User: The target is the KfrA N-terminal DNA-binding domain-containing protein from Variovorax paradoxus.

Target sequence: MDGYCRERASELAKRVCSVPTLRAAQTELAEAMKAHIDFGMARGRSWVAAELTESNERFGEVLHAGCPGLDAACLEPRYRARTASIVASTAALQREEMELQVKRERTRVETQRLAAEIAAMNQSARARPAPQVR

Starting nanobody, numbered sequentially along the chain: QVQLVETGGGLVQAGGSLRLSCAASGNVSNINVMGWYRQAPGKQRELVAAIMRNGWAFYADSVQGRFTISRDNAKNAVYLQMNSLTPEDTAVYFCNAITLINRRTREAIDYWGQGTQVTVSS

Here is the predicted structure of the unmutated complex.
């Protein structure tokens, strides 16, 4: 974050870094992006960071189209909405992971149950009464 | 295909600095993220820093404030300036590049360098 505002490489960056509430909104966005990337990297899901890179570029385009004068009152709610969207995406990935874990455990338990049923059936087949001879 | 070549590793005294460089070659037009990972003996490989095409950088907590990642998109290169080094930073450092293949199927490719040794002596 410090590097972003230290460089002020674009007119957008100059505006973001000169308005305290917008600078704060940018910081919150950067933190949400970091959490999203960290989630993916910790799980070997490198597509997460790569996809975020492309969506961030699209966000920049949308900002310029929606706020051509780069007015802070126009920019701030868009930054906050972007942050909320990224937070929601991270939560959705977390829920997907939990759902997969639950599904794997259910499958494991069902497989174990079926194996026990098959074993019981084989034992019952061996227990047939012996025929009587006279 | 993307090839990554690291340079800049070596032996340095605690408190010292090193600068790692990594150059990408091959089909480099679609590299979304470049970064550095490290792996110390007996430990898992961990993210050190990553940088997006637009220059947004992300750091592991353990290196925040001491390391600076930067990227030259024209040269397809990534750099890691490592200051205030401690023996705990001793590791093999790997350059990484990530390319998105298909957004809908969530498919991406990681490319890795061969690694460069960084040794920080007390």
């Amino acid at each position: 974050m410090d590097g972003y505002c230290r460089e002020r490489a674009s007119e957008l960056a100059k505006r973001v870094c000169s308005v305290p509430t917008l600078r704060a909104a940018q910081t919150e966005l950067a933190e949400a992006m970091k959490a999203h990337i960290d989630f993916g990297m910790a799980r070997g899901r490198s597509w997460v960071a790569a996809e975020l890179t492309e969506s961030n570029e699209r966000f920049g385009e949308v900002l310029h189209a929606g706020c051509p004068g780069l007015d802070a009152a126009c920019l701030e709610p868009r930054y906050r909405a972007r942050t909320a969207s990224i937070v929601a995406s991270t939560a959705a990935l977390q829920r997907e992971e939990m759902e997969l874990q639950v599904k794997r455990e259910r499958t494991r338990v069902e497989t174990q149950r079926l194996a026990a049923e098959i074993a019981a059936m084989n034992q019952s087949a061996r227990a047939r009464p012996a025929p009587q001879v006279r | 295909q993307v090839q990554l070549v690291e340079t800049g590793g070596g032996l340095v005294q605690a408190g010292g600095s090193l600068r790692l460089s990594c150059a990408a070659s091959g089909n480099v037009s679609n590299i979304n993220v470049m970064g550095w990972y490290r792996q110390a003996p007996g430990k898992q490989r961990e993210l050190v820093a990553a940088i997006m095409r637009n220059g947004w950088a992300f750091y592991a907590d353990s290196v925040q404030g001491r390391f600076t990642i930067s990227r030259d998109n024209a040269k397809n290169a990534v750099y890691l300036q490592m200051n205030s080094l401690t023996p705990e930073d001793t590791a093999v450092y790997f350059c990484n590049a990530i390319t998105l293949i298909n957004r809908r199927t969530r498919e991406a490719i990681d490319y890795w360098g061969q690694g460069t040794q960084v040794t920080v002596s007390s």

Advisor: All structures and outcomes here are computed predictions, with no experimental check.

User: What does T99V+I101V+T105R do? None of these CDR3 residues has a steady contact with the target.

Advisor: Predicted affinity rises, and this variant becomes the parent. The new residues make no steady contact either, so contacts don't explain the gain. An effect on the loop's shape is possible, but no single mutation can be credited.

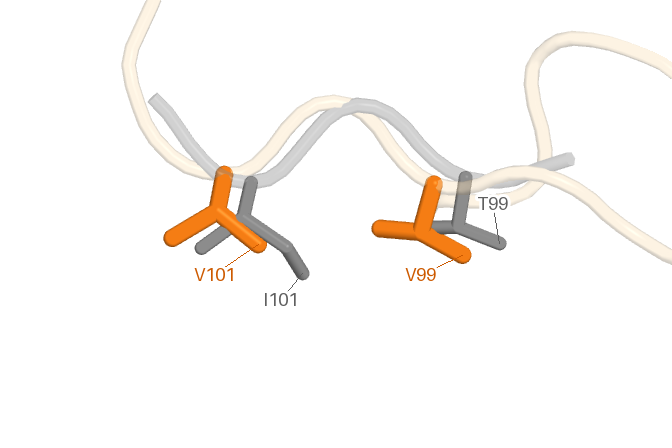
T99V and I101V, with no target residue close enough to draw; in close-ups, old side chains are gray, new ones orange and target residues blue. In every panel, a dashed line is a polar contact in that particular model; the text follows the consensus of the predictions, so the two can differ.

User: And R106V? This CDR3 arginine lies against target W47 and forms a salt bridge with target E96.

Advisor: The modelled interaction gets much weaker, and no reliable binding arrangement emerges. Arginine can lay its long chain along a tryptophan while its charged tip reaches a carboxylate. Short, neutral valine cannot do both, which probably costs the binder an anchor.

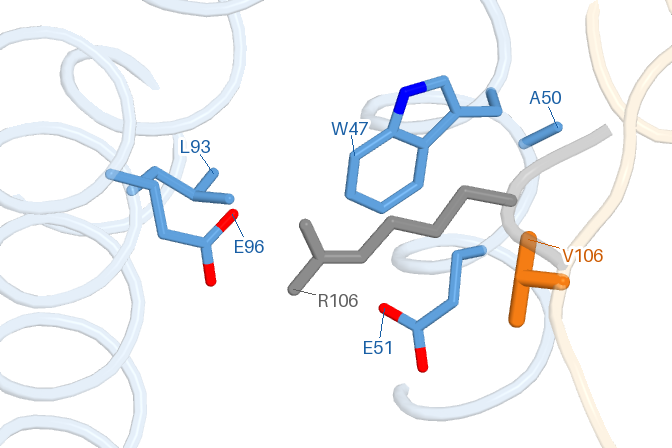
R106V laid onto the earlier design's pose, with target W47, A50, E51, L93 and E96.

User: In CDR2, N54 has a backbone hydrogen bond to target R8. What about N54D?

Advisor: It is expected to help, and it is carried into the parent. D54 only grazes target R8 and N56, while binder M52 trades its contact with target M33 for one with I37. A negative charge near R8 may be favorable, but no salt bridge appears, so that explanation is tentative.

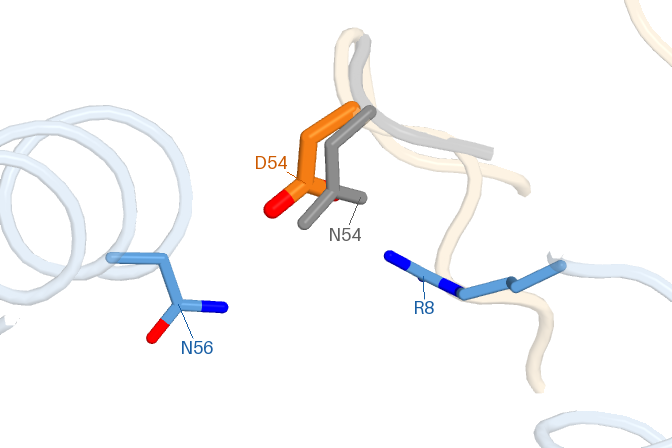
N54D with target R8 and N56.

User: Next is G55Q+I98T+L100I. In CDR2, G55 brushes target R8; in CDR3, I98 rests on target S46, and L100 on A50 and E51.

Advisor: This variant is inferior to the parent by the score. Q55 and T98 keep the same partners, while I100 now meets target W47, A50 and E54. Binder Y37 gains target M41, but binder W56 loses Q26 and R103 loses E51. Isoleucine branches closer to the backbone than leucine and may fit the helix less well, though the mutations share the blame.

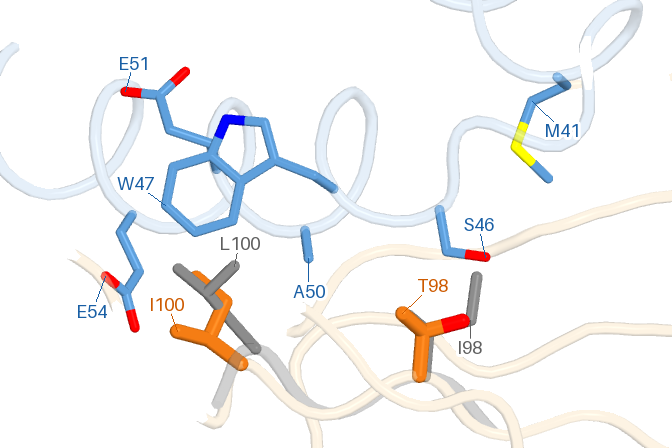
L100I and I98T with target M41, S46, W47, A50, E51 and E54.

User: V33 in CDR1 sits against target A49. How does V33G fare?

Advisor: Predicted affinity falls sharply, and the binder cannot be placed with confidence. Glycine removes the side chain that covers this small nonpolar spot, probably leaving a gap.

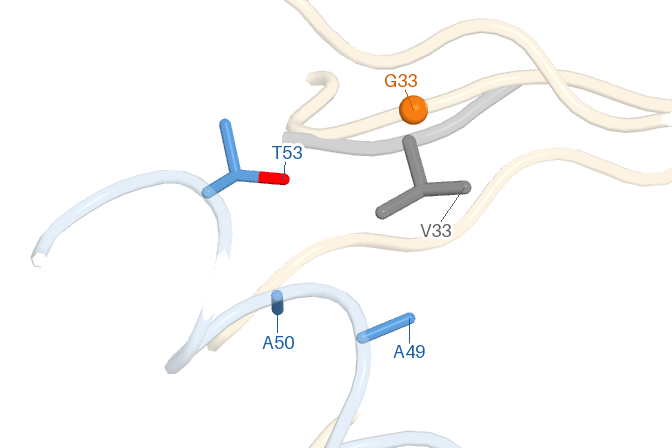
V33G with target A49, A50 and T53.

User: What if R105T restores the original threonine? R105 has no lasting target contact.

Advisor: The modelled interaction is about the same, so the parent keeps R105. Threonine makes no lasting contact either. This suggests that the earlier gain owes more to T99V, I101V or both.

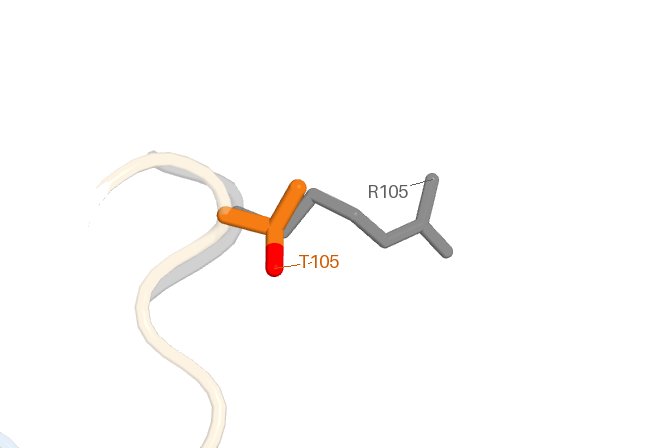
R105T, with no target residue near enough to draw.

User: Consider M52Y+I98Q+R106W. Binder M52, in CDR2, contacts target I37, L52 and T53. I98 touches target S46, and R106 engages W47 and E96.

Advisor: The combination is expected to hurt badly, and it yields no dependable pose. Tryptophan cannot supply the salt bridge, rigid tyrosine may not fit where flexible methionine does, and glutamine makes position 98 polar. Their separate costs are unknown.

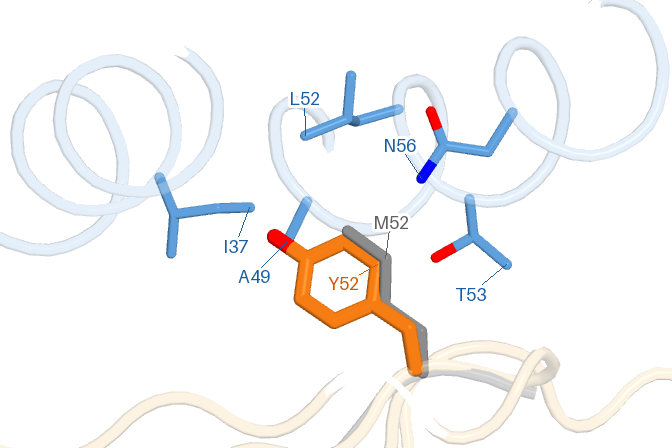
M52Y laid onto the earlier design's pose, with target I37, A49, L52, T53 and N56.

User: How about V33A, which keeps a methyl group where valine meets target A49?

Advisor: The modelled interaction is far weaker. A33 loses target A49 and only skims T53. Together with the glycine result, this suggests that the position needs valine's nonpolar bulk to reach the helix.

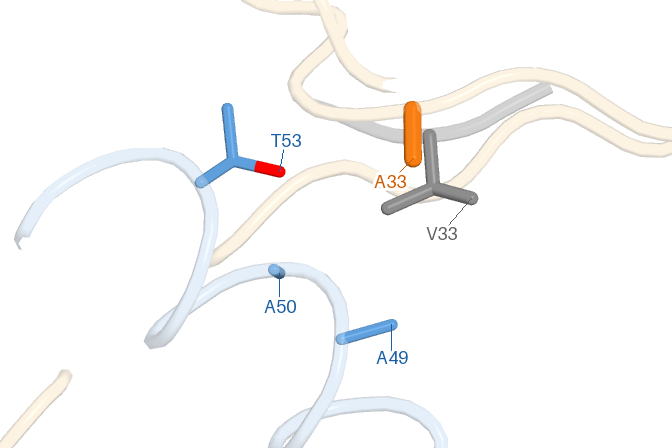
V33A with target A49, A50 and T53.

User: Now D54E+L100N+R103E. D54 lightly touches target R8 and N56, and L100 covers target A50 and E51. R103, in CDR3, lies against target E51, near the like-charged R58.

Advisor: Predicted affinity falls. E54 of the binder hydrogen bonds to target N56 and, through backbone, to R8, but approaches the negative E57. N100 leaves target A50 and E51 to hydrogen bond with target E54, and E103 has no steady partner. Binder R106 adds a backbone hydrogen bond to target E51, and A108 gains S46. Charge repulsion and lost nonpolar packing may outweigh the added bonds.

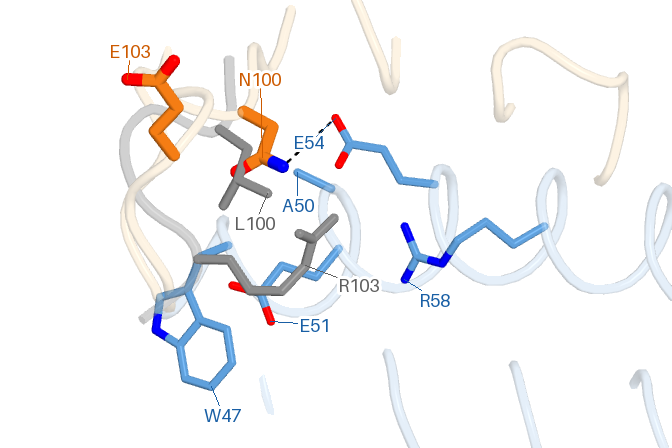
L100N and R103E with target W47, A50, E51, E54 and R58.

User: A57 in CDR2 just brushes target M1. What does A57F do?

Advisor: By the score it is level with the parent, and it is not kept. The ring settles against target G3 and E7. These contacts near the chain's start seem to add little, perhaps because neither residue offers much nonpolar surface.

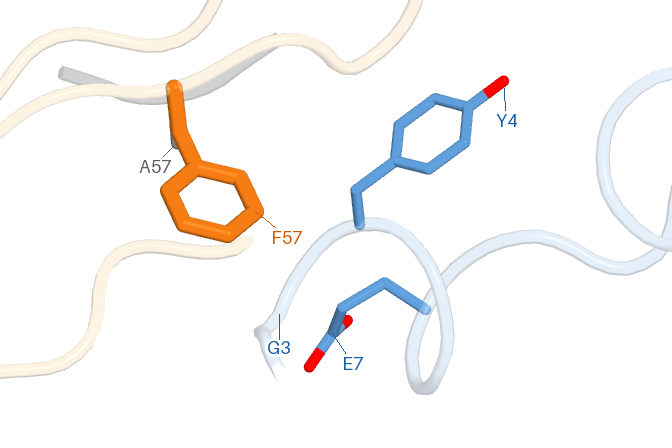
A57F with target G3, Y4 and E7.

User: And R103G, removing the side chain that touches target E51 near R58?

Advisor: Predicted affinity is essentially unchanged, and R103 stays. Glycine has no steady target contact, while binder R106 gains a backbone hydrogen bond to target E51. The arginine appears dispensable, possibly because repulsion from R58 offsets its contact with E51.

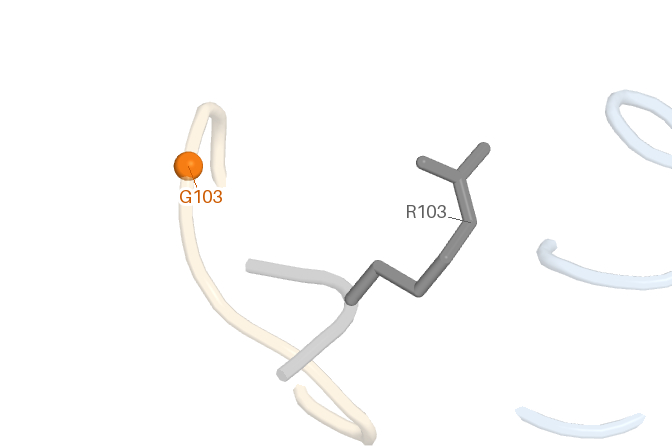
R103G, with the old binder laid onto the new pose and no target residue close enough to draw.

User: What about D54E+I98A+R103S? The old residues touch target R8 and N56, S46, and E51, respectively.

Advisor: The modelled interaction gets weaker. Binder E54 again bonds to target R8 and N56 while nearing E57. A98 scarcely reaches target S46, and S103 scarcely reaches E51. Binder D61 gains a salt bridge to target K34, but M52 loses I37. Since position 103 tolerates glycine, the likelier causes are repulsion at 54 and reduced packing at 98.

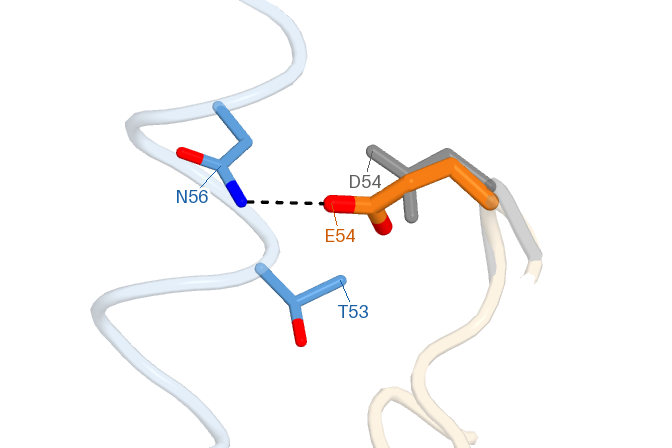
D54E with target T53 and N56.

User: D110 in CDR3 hydrogen bonds to target S46. What happens with D110Y?

Advisor: It is expected to hurt a great deal. Yet tyrosine lies against target S46 and hydrogen bonds to both its side chain and backbone, so the contacts don't account for the loss. Aspartate's small size or charge may matter here.

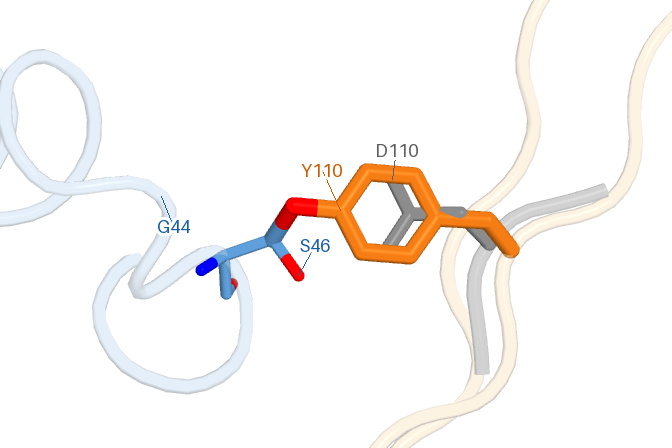
D110Y with target G44 and S46.

User: Take R53D+R106E+D110S. R53, in CDR2, rests on target T53 and forms a salt bridge with E57. R106 pairs with target E96 beside W47, and D110 bonds to S46.

Advisor: Predicted affinity falls steeply, leaving no trustworthy model of the complex. Both arginines become acids, which would probably turn two salt bridges into repulsions. The serine's share cannot be separated.

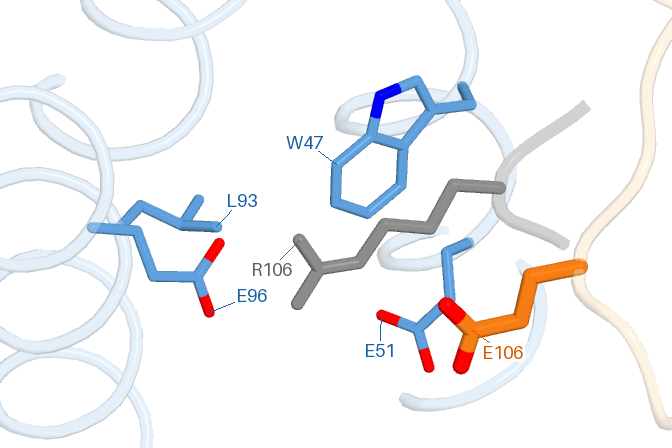
R106E laid onto the earlier design's pose, with target W47, E51, L93 and E96.

User: And R53F+F58Y+D110I? R53 contacts target T53 and E57, F58 in CDR2 covers target M33, K34 and I37, and D110 bonds to S46.

Advisor: This variant is far inferior by the score. F53 only grazes its partners, and I110 touches target S46 without the hydrogen bond. Y58 leaves target M33 and hydrogen bonds to D38. Binder W56 trades target Q26 for I37, D61 pairs with K34, and R103 loses E51. The new contacts apparently cannot offset the lost polar anchors, though no mutation is isolated.

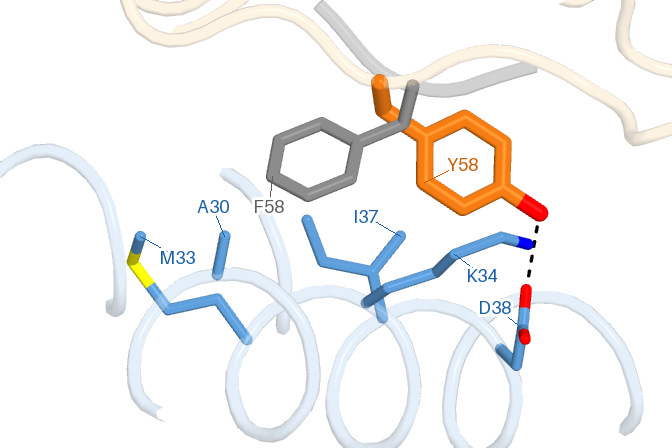
F58Y with target A30, M33, K34, I37 and D38.

User: What does R53F+F58A+R106Q give? The arginines pair with target E57 and E96, and F58 lies across M33, K34 and I37.

Advisor: The modelled interaction becomes much weaker, with no clear placement of the binder. Neutral residues cannot maintain either salt bridge, and alanine would uncover the patch beneath the ring. Any of these could contribute.

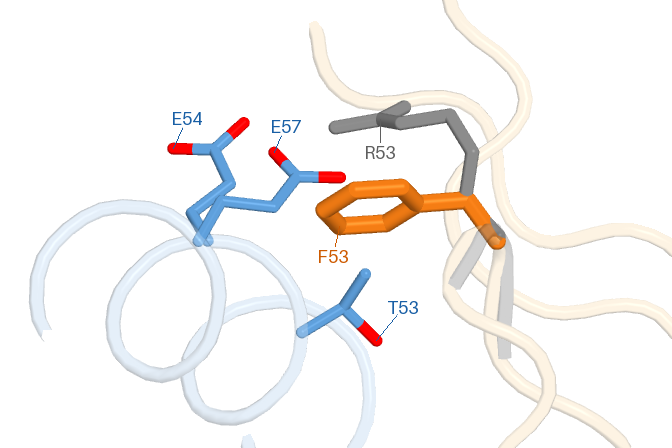
R53F laid onto the earlier design's pose, with target T53, E54 and E57.

User: How about I98Y+R106F+A108N? I98 touches target S46, while R106 and A108 in CDR3 both contact W47, the arginine also reaching E96.

Advisor: A large drop in affinity is predicted, and the pose is uncertain. Phenylalanine cannot pair with target E96, and the larger residues at 98 and 108 may crowd S46 and W47. Losing the arginine could be enough by itself.

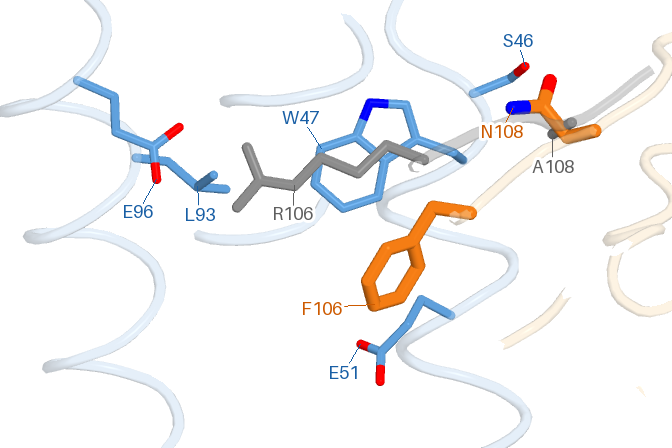
R106F and A108N laid onto the earlier design's pose, with target S46, W47, E51, L93 and E96.

User: What does R106V do now that the parent carries D54? R106 still engages target W47 and E96.

Advisor: Again, predicted affinity falls sharply. This time valine is modelled against target W47, but the salt bridge is gone. Binder M52 also loses target I37, and R103 moves away from E51 and R58. Touching W47 seems insufficient without arginine's reach and charge.

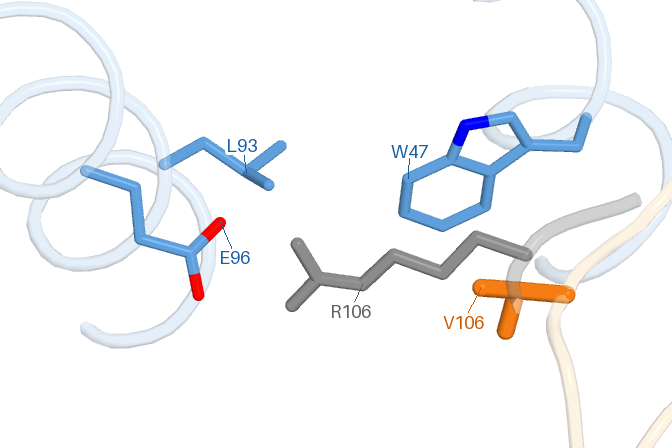
R106V with target W47, L93 and E96.

User: Which design comes out best, and what does this target want from a binder?

Advisor: The best carries N54D+T99V+I101V+T105R. It is far superior to the start by the score, and its interface is confidently predicted.

Final sequence: QVQLVETGGGLVQAGGSLRLSCAASGNVSNINVMGWYRQAPGKQRELVAAIMRDGWAFYADSVQGRFTISRDNAKNAVYLQMNSLTPEDTAVYFCNAIVLVNRRRREAIDYWGQGTQVTVSS

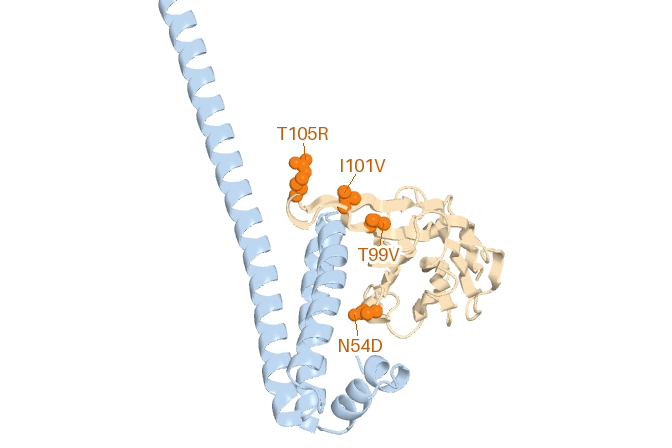
The whole final complex, with the target pale blue, the binder pale orange and the side chains that differ from the start as orange spheres.

The predictions favor three binder residues most clearly: arginine at 106, spanning target W47 and E96; valine at 33, filling the space against target A49; and aspartate at 110, bonding to target S46. Single replacements at each are very costly.

With less certainty, because they change only in combinations, the predictions favor keeping binder R53 opposite target E57, along with nonpolar M52, F58, I98, L100 and A108 against the target's helices. Binder N32 and W56 also contact the target but are never varied.

The predicted gains come from the margins: a short acid at binder position 54 and the CDR3 mutations that make no steady contact. Positions 57, 103 and 105 tolerate the single mutations tried. The predictions argue against shrinking V33, removing the positive charges facing target E57 and E96, or trading nonpolar packing for extra hydrogen bonds.